# Minibinder against the phage tail assembly chaperone (TAC) of Clostridium gasigenes

The surface covered by the binder is a greasy groove with a charged rim. Two target helices supply much of its floor, and the target's C-terminal tail, rich in valine and acidic residues, runs along the other side. The target is the phage tail assembly chaperone protein, TAC, from Clostridium gasigenes; the chain used here may be one domain of it. The binder is a 69-residue minibinder whose two long helices both face the target.

All structures and outcomes on this page were computed, and no experiment has yet tested them. Whether any of these designs really binds is unknown.

Target sequence: MKYTEFKVGEKEYKLKLGAAETISVEKKLGANLLNMFIKAGKDELPKLGDILIVLHGAMQKYTHGTTLANVYDLYDEYIDNDGSYMDLISVLTEVLQDSGFFKKVEEAPQEIEAVDVEVREV

Starting binder sequence: SEEERLREYIRDLAGAVANAQKFVLLFRRLARENGGRDGERYRKRYQAWLAFFVSFRELYREARAELAQ

A model of the two together, with the target as the first chain:
Amino acid sequence: MKYTEFKVGEKEYKLKLGAAETISVEKKLGANLLNMFIKAGKDELPKLGDILIVLHGAMQKYTHGTTLANVYDLYDEYIDNDGSYMDLISVLTEVLQDSGFFKKVEEAPQEIEAVDVEVREV
Amino acid sequence: SEEERLREYIRDLAGAVANAQKFVLLFRRLARENGGRDGERYRKRYQAWLAFFVSFRELYREARAELAQ
């Protein structure tokens, strides 16, 4: 079963979102998981509160009994140990990919370099 | 209206695609510049953000097609 490693100082945690954890997280968010990335706004990142709700859910399978308050403390420890808000968001994108939220993409380097995303600005 | 909601969704998706593109390019560069365990970590992040980019762009294209009907 695939999981994502999450390191906080010398501590290491296993993260995974199964169906039960995903349902619980989405109830707390009041929306599906992807909505926080879609609704963040141009050049914005998801709010910390939403990110920590997802982290809390992702911890439940392997770190049973962890509370949301424990996760707030864990985030502070992560920051104190060379973590960052932006790094945590990237860890959670890995969790979502490893948990099967998206198709695996193996081949798009040239497509990415084509900066032709049609964005209507007006 | 339903059209206004669709247009708002399209704007949101365009922003999400642009955000994902920035992270894809960042982690691709970091993966090229770093070897070992750091390089492996950056490649994994690159692939995860690439999956976001492709999926959000697909949703964007679908929403644009729906608006055109």

In the starting model, binder helix 2 did most of the greasy work. Its W49, F52 and F56 packed around target F37, with F52 also against T93 and F102, while L50 and F53 reached I112 in the tail. Helix 1 added V17 against target V117 and V24 against I112. Around the edge, binder E8 and D12 paired with target K39, R28 with E113, and R57 with E111. This design was the first incumbent. Each mutant below was compared with the incumbent of its moment, and its mutations were kept only if it took over that role.

## 1. R37K, R45W and S55N

All three mutations were in helix 2. Binder R37 had no steady partner. R45 made salt bridges with target D87 and E94 and packed on S90 and E94, while S55 packed on F102. Predicted binding was plainly stronger, so the mutant became the incumbent with all three mutations. K37 now paired with target D82. W45 packed on M86 and D87 and hydrogen-bonded to D87, and N55 kept F102 while its side chain hydrogen-bonded to the backbone of K103. The new polar and aromatic contacts probably outweighed the lost salt bridges, but the gain can't be divided among the three.

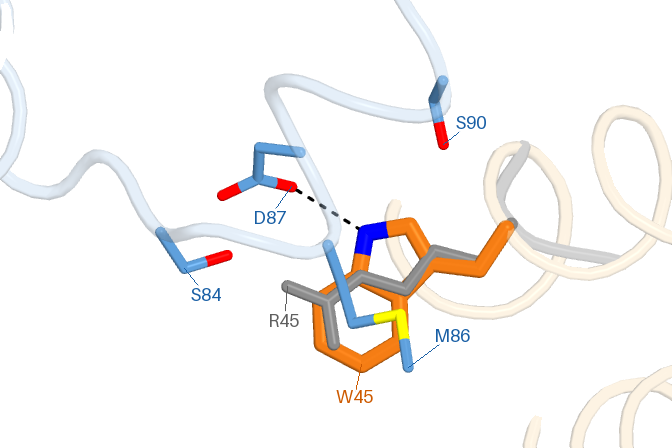
Close-up of R45W, with the old side chain gray, the new one orange and target residues S84, M86, D87 and S90 blue; the old binder is laid onto the new pose. These views use one predicted model apiece and draw its polar contacts as dashes; the text goes by what most predictions agree on, which may be fewer bonds.

## 2. A51R and F52L

These neighbors sat mid-helix 2, over the groove. A51 only grazed target T93, Q97, F102 and V105, whereas F52 packed on F37, I89 and F102. The pair was predicted to be tolerated, with binding about level with the incumbent, which stayed in place. R51 gained hydrogen bonds to T93 and Q97, and L52 still packed on F37, T93 and F102. Perhaps the polar contacts gained at 51 offset the aromatic ring lost at 52, though the two were never separated.

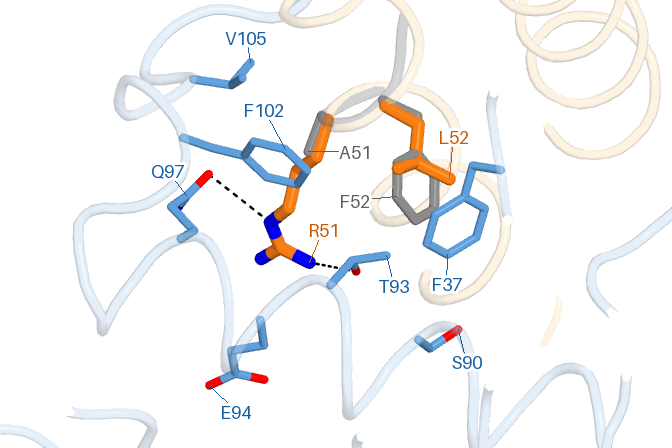
Close-up of A51R and F52L with target residues F37, S90, T93, E94, Q97, F102 and V105.

## 3. Y9H and K37R

Y9, in helix 1, came close to target I38 without really packing. K37, at the start of helix 2, held the salt bridge with D82, and K37R restored the residue of the starting design. The double mutant came out plainly ahead in the prediction and became the incumbent, carrying H9 and R37 forward with W45 and N55. H9 made only light contact with N35 and I38, and R37 kept the bridge to D82. Elsewhere, binder D12 gained a salt bridge with target K42. The direct contacts hardly changed, so they don't explain the gain or show which mutation mattered.

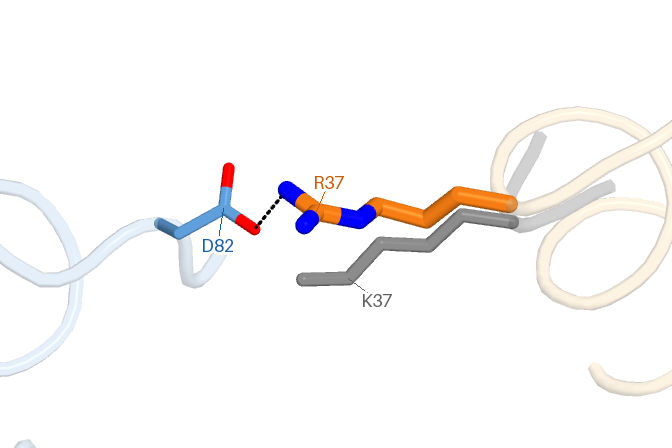
Close-up of K37R with target residue D82.

## 4. F56Y

F56 lay in helix 2, packed on target F37, I38 and F102. The mutation added a single hydroxyl to its ring. It was predicted to be highly damaging, and the incumbent stayed. Y56 kept all three packing contacts and even hydrogen-bonded to the backbone of L34, so the local contacts alone don't account for the size of the loss. The likeliest reason is the cost of placing a polar group in such a greasy spot. The salt bridge between binder D12 and target K42 also disappeared.

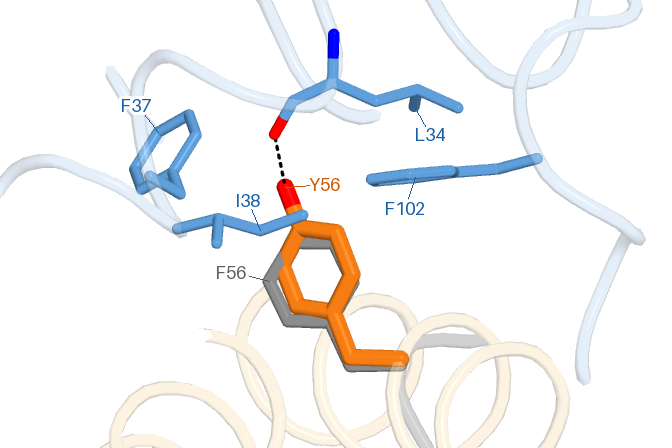
Close-up of F56Y with target residues L34, F37, I38 and F102.

## 5. R7M

R7, near the start of helix 1, skimmed target V122 at the end of the tail. Methionine removed its positive charge and left a flexible, greasy side chain. Predicted binding was weaker, and the incumbent was retained. M7 touched V119, R120 and V122, but only lightly. The contacts give no clear cause; losing a positive charge beside a tail that carries E118 and E121 may have contributed.

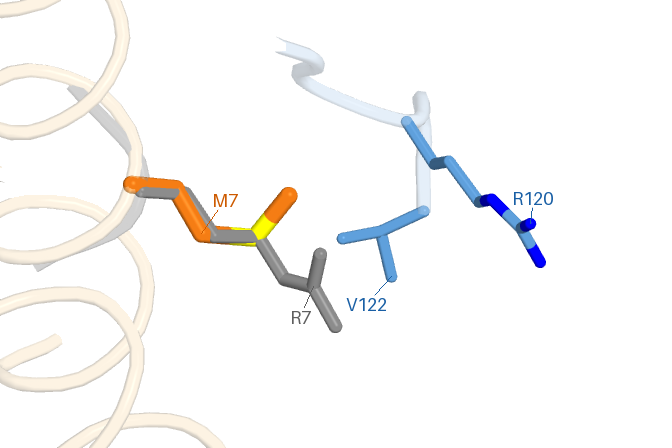
Close-up of R7M with target residues R120 and V122.

## 6. R28E and F52E

Both mutations introduced a negative charge. Binder R28, in helix 1, had a salt bridge with target E113, and F52, in helix 2, packed on F37, I89 and F102. Together they were predicted to impair binding severely, and neither was kept. The model no longer placed the binder reliably, so there are no new contacts to read. Glutamate at 28 would face a like charge on E113, and at 52 it would put a charge among greasy residues. Either could have done the harm.

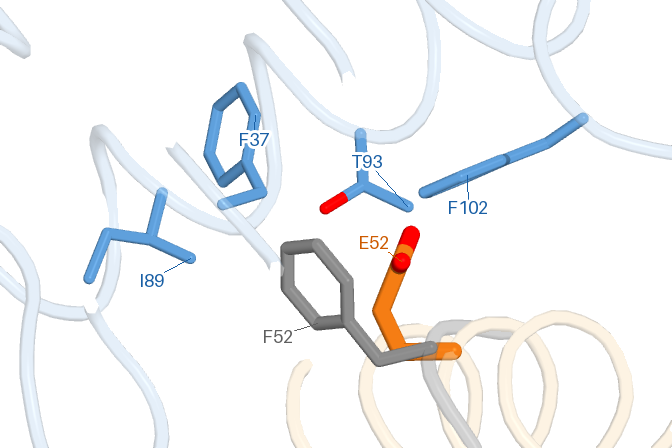
Close-up of F52E with target residues F37, I89, T93 and F102, the mutant laid onto the earlier design's pose.

## 7. Q47R

Q47 was in helix 2 but had no steady contact with the target. Arginine made the side chain longer and positively charged. In the prediction, the mutant was level with the incumbent, which was left unchanged. R47 found no steady partner either. A position that doesn't touch the target would be expected to have little effect on binding.

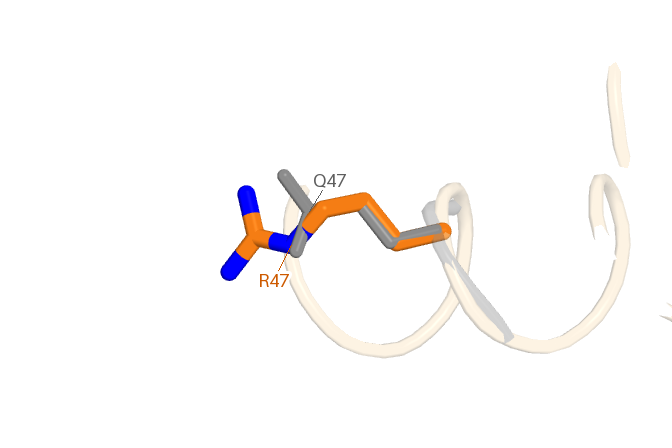
Close-up of Q47R; no target residue is close enough to be drawn.

## 8. D12Y, F56L and R64A

D12, in helix 1, made salt bridges with target K39 and K42. F56 packed on F37, I38 and F102, and R64, late in helix 2, brushed V122. The triple mutant fell far behind in the prediction, and the incumbent held. Y12 packed on I38 instead of pairing with the lysines, L56 touched only L34, and A64 had no steady contact. Lost charge pairing at 12 and lost aromatic bulk at 56 are both plausible causes, and this mutant can't separate them.

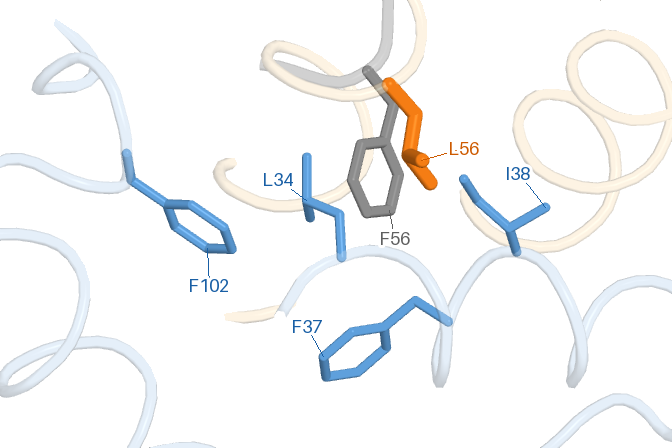
Close-up of F56L with target residues L34, F37, I38 and F102.

## 9. R11Y, A14M and F56R

In helix 1, binder R11 packed on target V119, and A14 on V117 and V119. In helix 2, F56 filled its place against F37, I38 and F102. Combined, the three mutations were predicted to be very damaging, and none was carried forward. No reliable placement of the binder emerged. A charged arginine among the greasy partners of F56 is one likely problem, and the added bulk of M14 may be another.

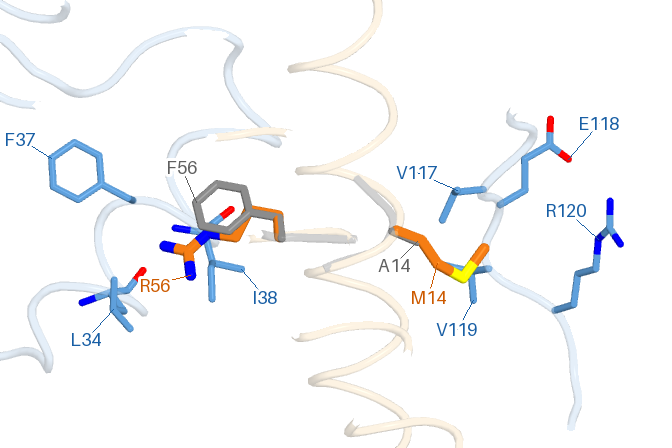
Close-up of F56R and A14M with target residues L34, F37, I38, V117, E118, V119 and R120, the mutant laid onto the earlier design's pose.

## 10. K22V, F23L and F56W

K22 and F23 sat together in helix 1. K22 had a salt bridge with target E44, and F23 packed on E44 and L45. F56 again met F37, I38 and F102. This combination came out behind the incumbent, which kept its place. V22 lost all steady contact and L23 only grazed L45, while W56 packed on F37, I38 and G41 but no longer on F102. The lost charge at 22, the smaller side chain at 23 and the altered fit at 56 could each have contributed.

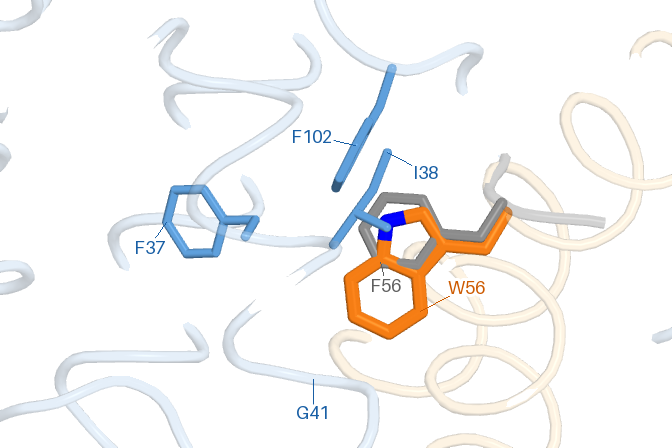
Close-up of F56W with target residues F37, I38, G41 and F102.

## 11. Q47R and W49F

Here Q47R returned, this time with a change at W49, a helix 2 residue packed on target L45, M86 and I89. Predicted binding was weaker, and the incumbent stayed. F49 kept the same three packing partners, and R47 still had none. Since Q47R alone had been neutral, W49F is the likelier cause. Phenylalanine is the smaller aromatic, so it probably fills the site less well.

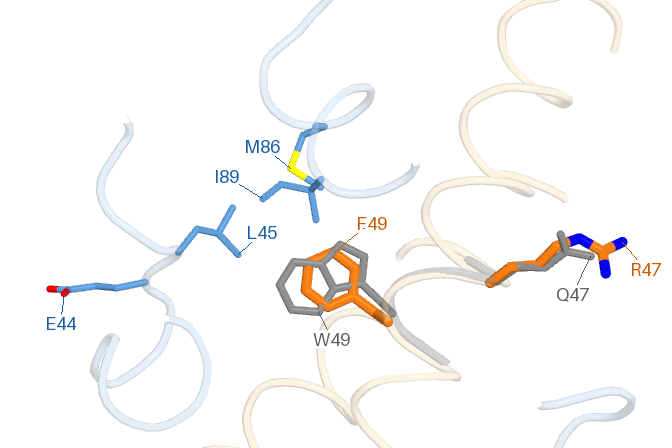
Close-up of W49F and Q47R with target residues E44, L45, M86 and I89.

## 12. D12T, A16M and A48Q

D12 paired with target K39 and K42. A16, one turn further along helix 1, packed on I38, and A48, in helix 2, on S90 and T93. The mutant was predicted to bind far more weakly, and the incumbent was kept. The binder could not be placed with confidence. D12T removed a charge that faced two lysines, while the other two mutations put larger side chains where alanines had fitted closely; the blame can't be assigned.

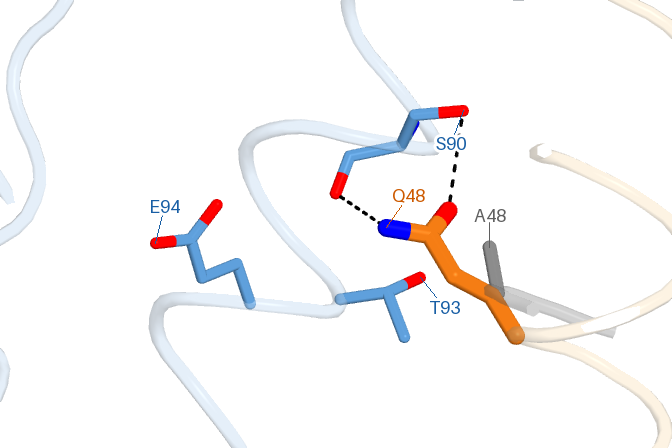
Close-up of A48Q with target residues S90, T93 and E94.

## 13. F53Y and L67D

F53 packed on target I112 and V115 from helix 2. L67, near the binder's C-terminus, had no steady contact. The pair was predicted to impair binding, and the incumbent remained. Y53 still packed on I112 but lost V115, and D67 touched nothing steadily. A hydroxyl facing greasy tail residues may be the reason, although an effect of L67D can't be excluded.

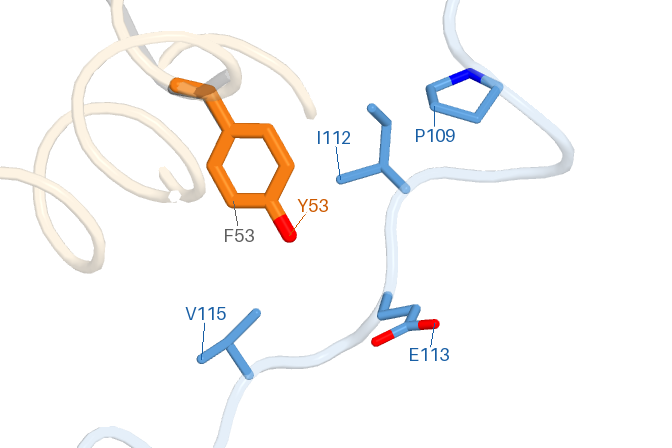
Close-up of F53Y with target residues P109, I112, E113 and V115.

## 14. D12N and R41S

Both residues carried charges at the rim. Binder D12 bridged to target K39 and K42. R41, in helix 2, bridged to D82 and D87 and also hydrogen-bonded to the backbone of D82. Predicted binding was much weaker, so the incumbent did not change. N12 packed on K39 without a salt bridge, and S41 merely grazed D87. Loss of charge pairing at both sites is the simplest explanation, with the two shares unknown.

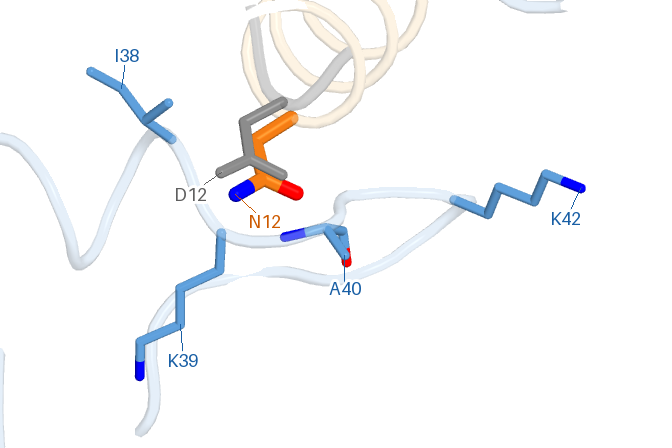
Close-up of D12N with target residues I38, K39, A40 and K42.

## 15. K22D and F27M

Binder K22 held a salt bridge with target E44, and F27, further along helix 1, packed on M86. The double mutant was predicted to be strongly damaging, and the incumbent stayed. D22 found a new partner in K42 but sat close to the like charge of D43, while M27 lost its steady contact. The binder's own D12 also lost its bridge to K42. Reversing the charge at 22 and losing the ring at 27 are both possible causes.

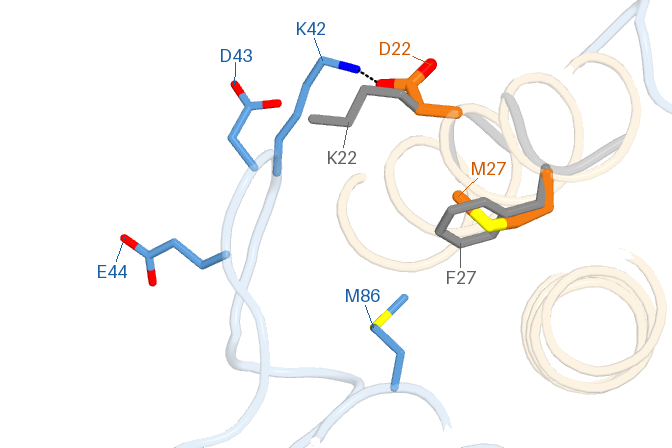
Close-up of K22D and F27M with target residues K42, D43, E44 and M86.

## 16. F23Y

F23, in helix 1, packed on target E44 and L45 at the edge of the interface. The mutation kept the ring and added a hydroxyl. It was predicted to be plainly advantageous, and the mutant became the incumbent, now with H9, Y23, W45 and N55. Y23 still packed on L45 but no longer on E44, and binder F52 gained packing on T93. These small shifts don't explain the gain.

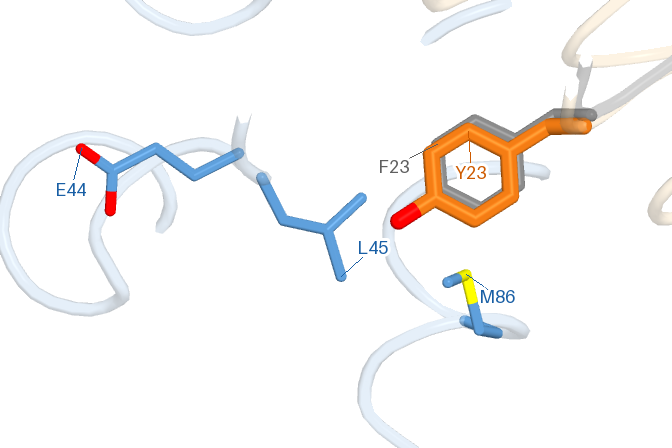
Close-up of F23Y with target residues E44, L45 and M86.

## 17. Y46W, A51V and R64F

All three positions were in helix 2. Y46 had no steady contact, A51 lightly touched target Q97, F102 and V105, and R64 made a salt bridge with E121. The mutant came out behind in the prediction, and the incumbent was retained. W46 now packed on P109, and V51 on T93, Q97, F102 and V105, but F64 only brushed V122. Extra greasy contact did not make up for whatever was lost; the missing salt bridge at 64 is a candidate.

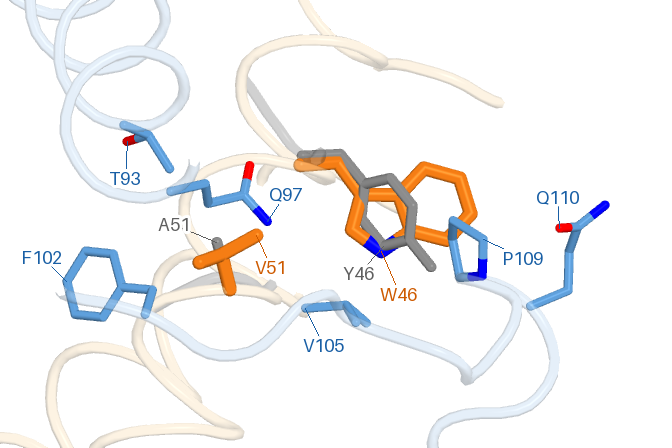
Close-up of A51V and Y46W with target residues T93, Q97, F102, V105, P109 and Q110.

## 18. F53Q

F53 was changed alone, from its place against target I112 and V115. Glutamine replaced the ring with a polar, non-aromatic side chain. It was predicted to impair binding severely, and the incumbent kept its place. Q53 scarcely touched I112 and lost V115 altogether. A polar amide is a poor substitute for a ring against two greasy residues, which probably explains much of the drop.

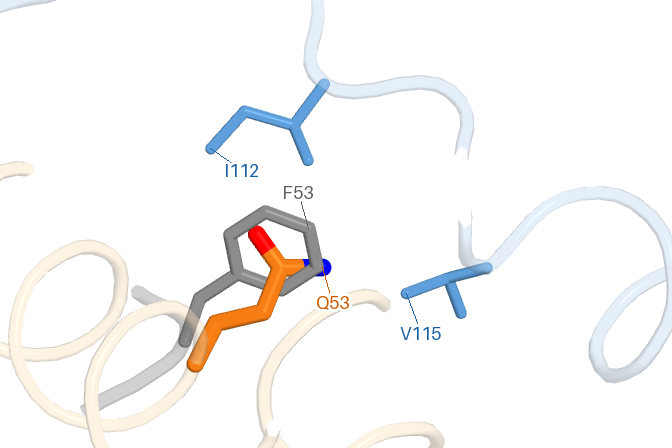
Close-up of F53Q with target residues I112 and V115.

## The final design

The overall best was the mutant from section 16. It differed from the starting design by Y9H, F23Y, R45W and S55N, and its predicted binding was far stronger than that of the start.

Final binder sequence: SEEERLREHIRDLAGAVANAQKYVLLFRRLARENGGRDGERYRKWYQAWLAFFVNFRELYREARAELAQ

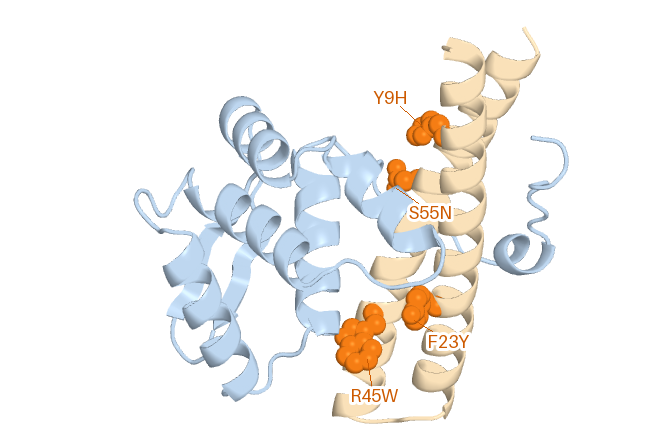
The whole final complex, with the target pale blue, the binder pale orange and the side chains that differ from the start shown as orange spheres.

## What this target wants from a binder

The predictions favored a greasy, aromatic core on binder helix 2. F56, against target F37, I38 and F102, was the least forgiving position: tyrosine alone was highly damaging, and leucine, arginine and tryptophan all appeared in weaker combinations. F53, against I112 and V115, also favored a plain ring, since glutamine alone cost a great deal and tyrosine was weaker in a pair. Tryptophan looked better than phenylalanine at 49. Position 52 seemed to accept leucine when A51R came with it, while glutamate there was part of a pair that failed badly.

The rim favored matched charges. A negative residue at binder 12 suited target K39 and K42, and every combination that removed it was much weaker. Positive residues suited 28, 41 and 64, facing E113, D82 with D87, and E121, though these were only tested alongside other changes. At 37, both lysine and arginine reached D82. Arginine at 7 was favored over methionine on its own evidence, even without a strong contact.

Tyrosine at 23 was a clear predicted gain by itself. W45 and N55 arrived together in a stronger mutant, so their separate values are unknown, as is that of H9. Position 47 seemed free to vary.

What the predictions disfavored was polar or charged groups in the greasy core, and the loss or reversal of charge at the rim. Larger side chains at the close-fitting alanines 14, 16 and 48 appeared only in combinations that failed, so caution there is reasonable but unproven. New contacts were no guarantee either: several mutants gained them and were still predicted to bind more weakly.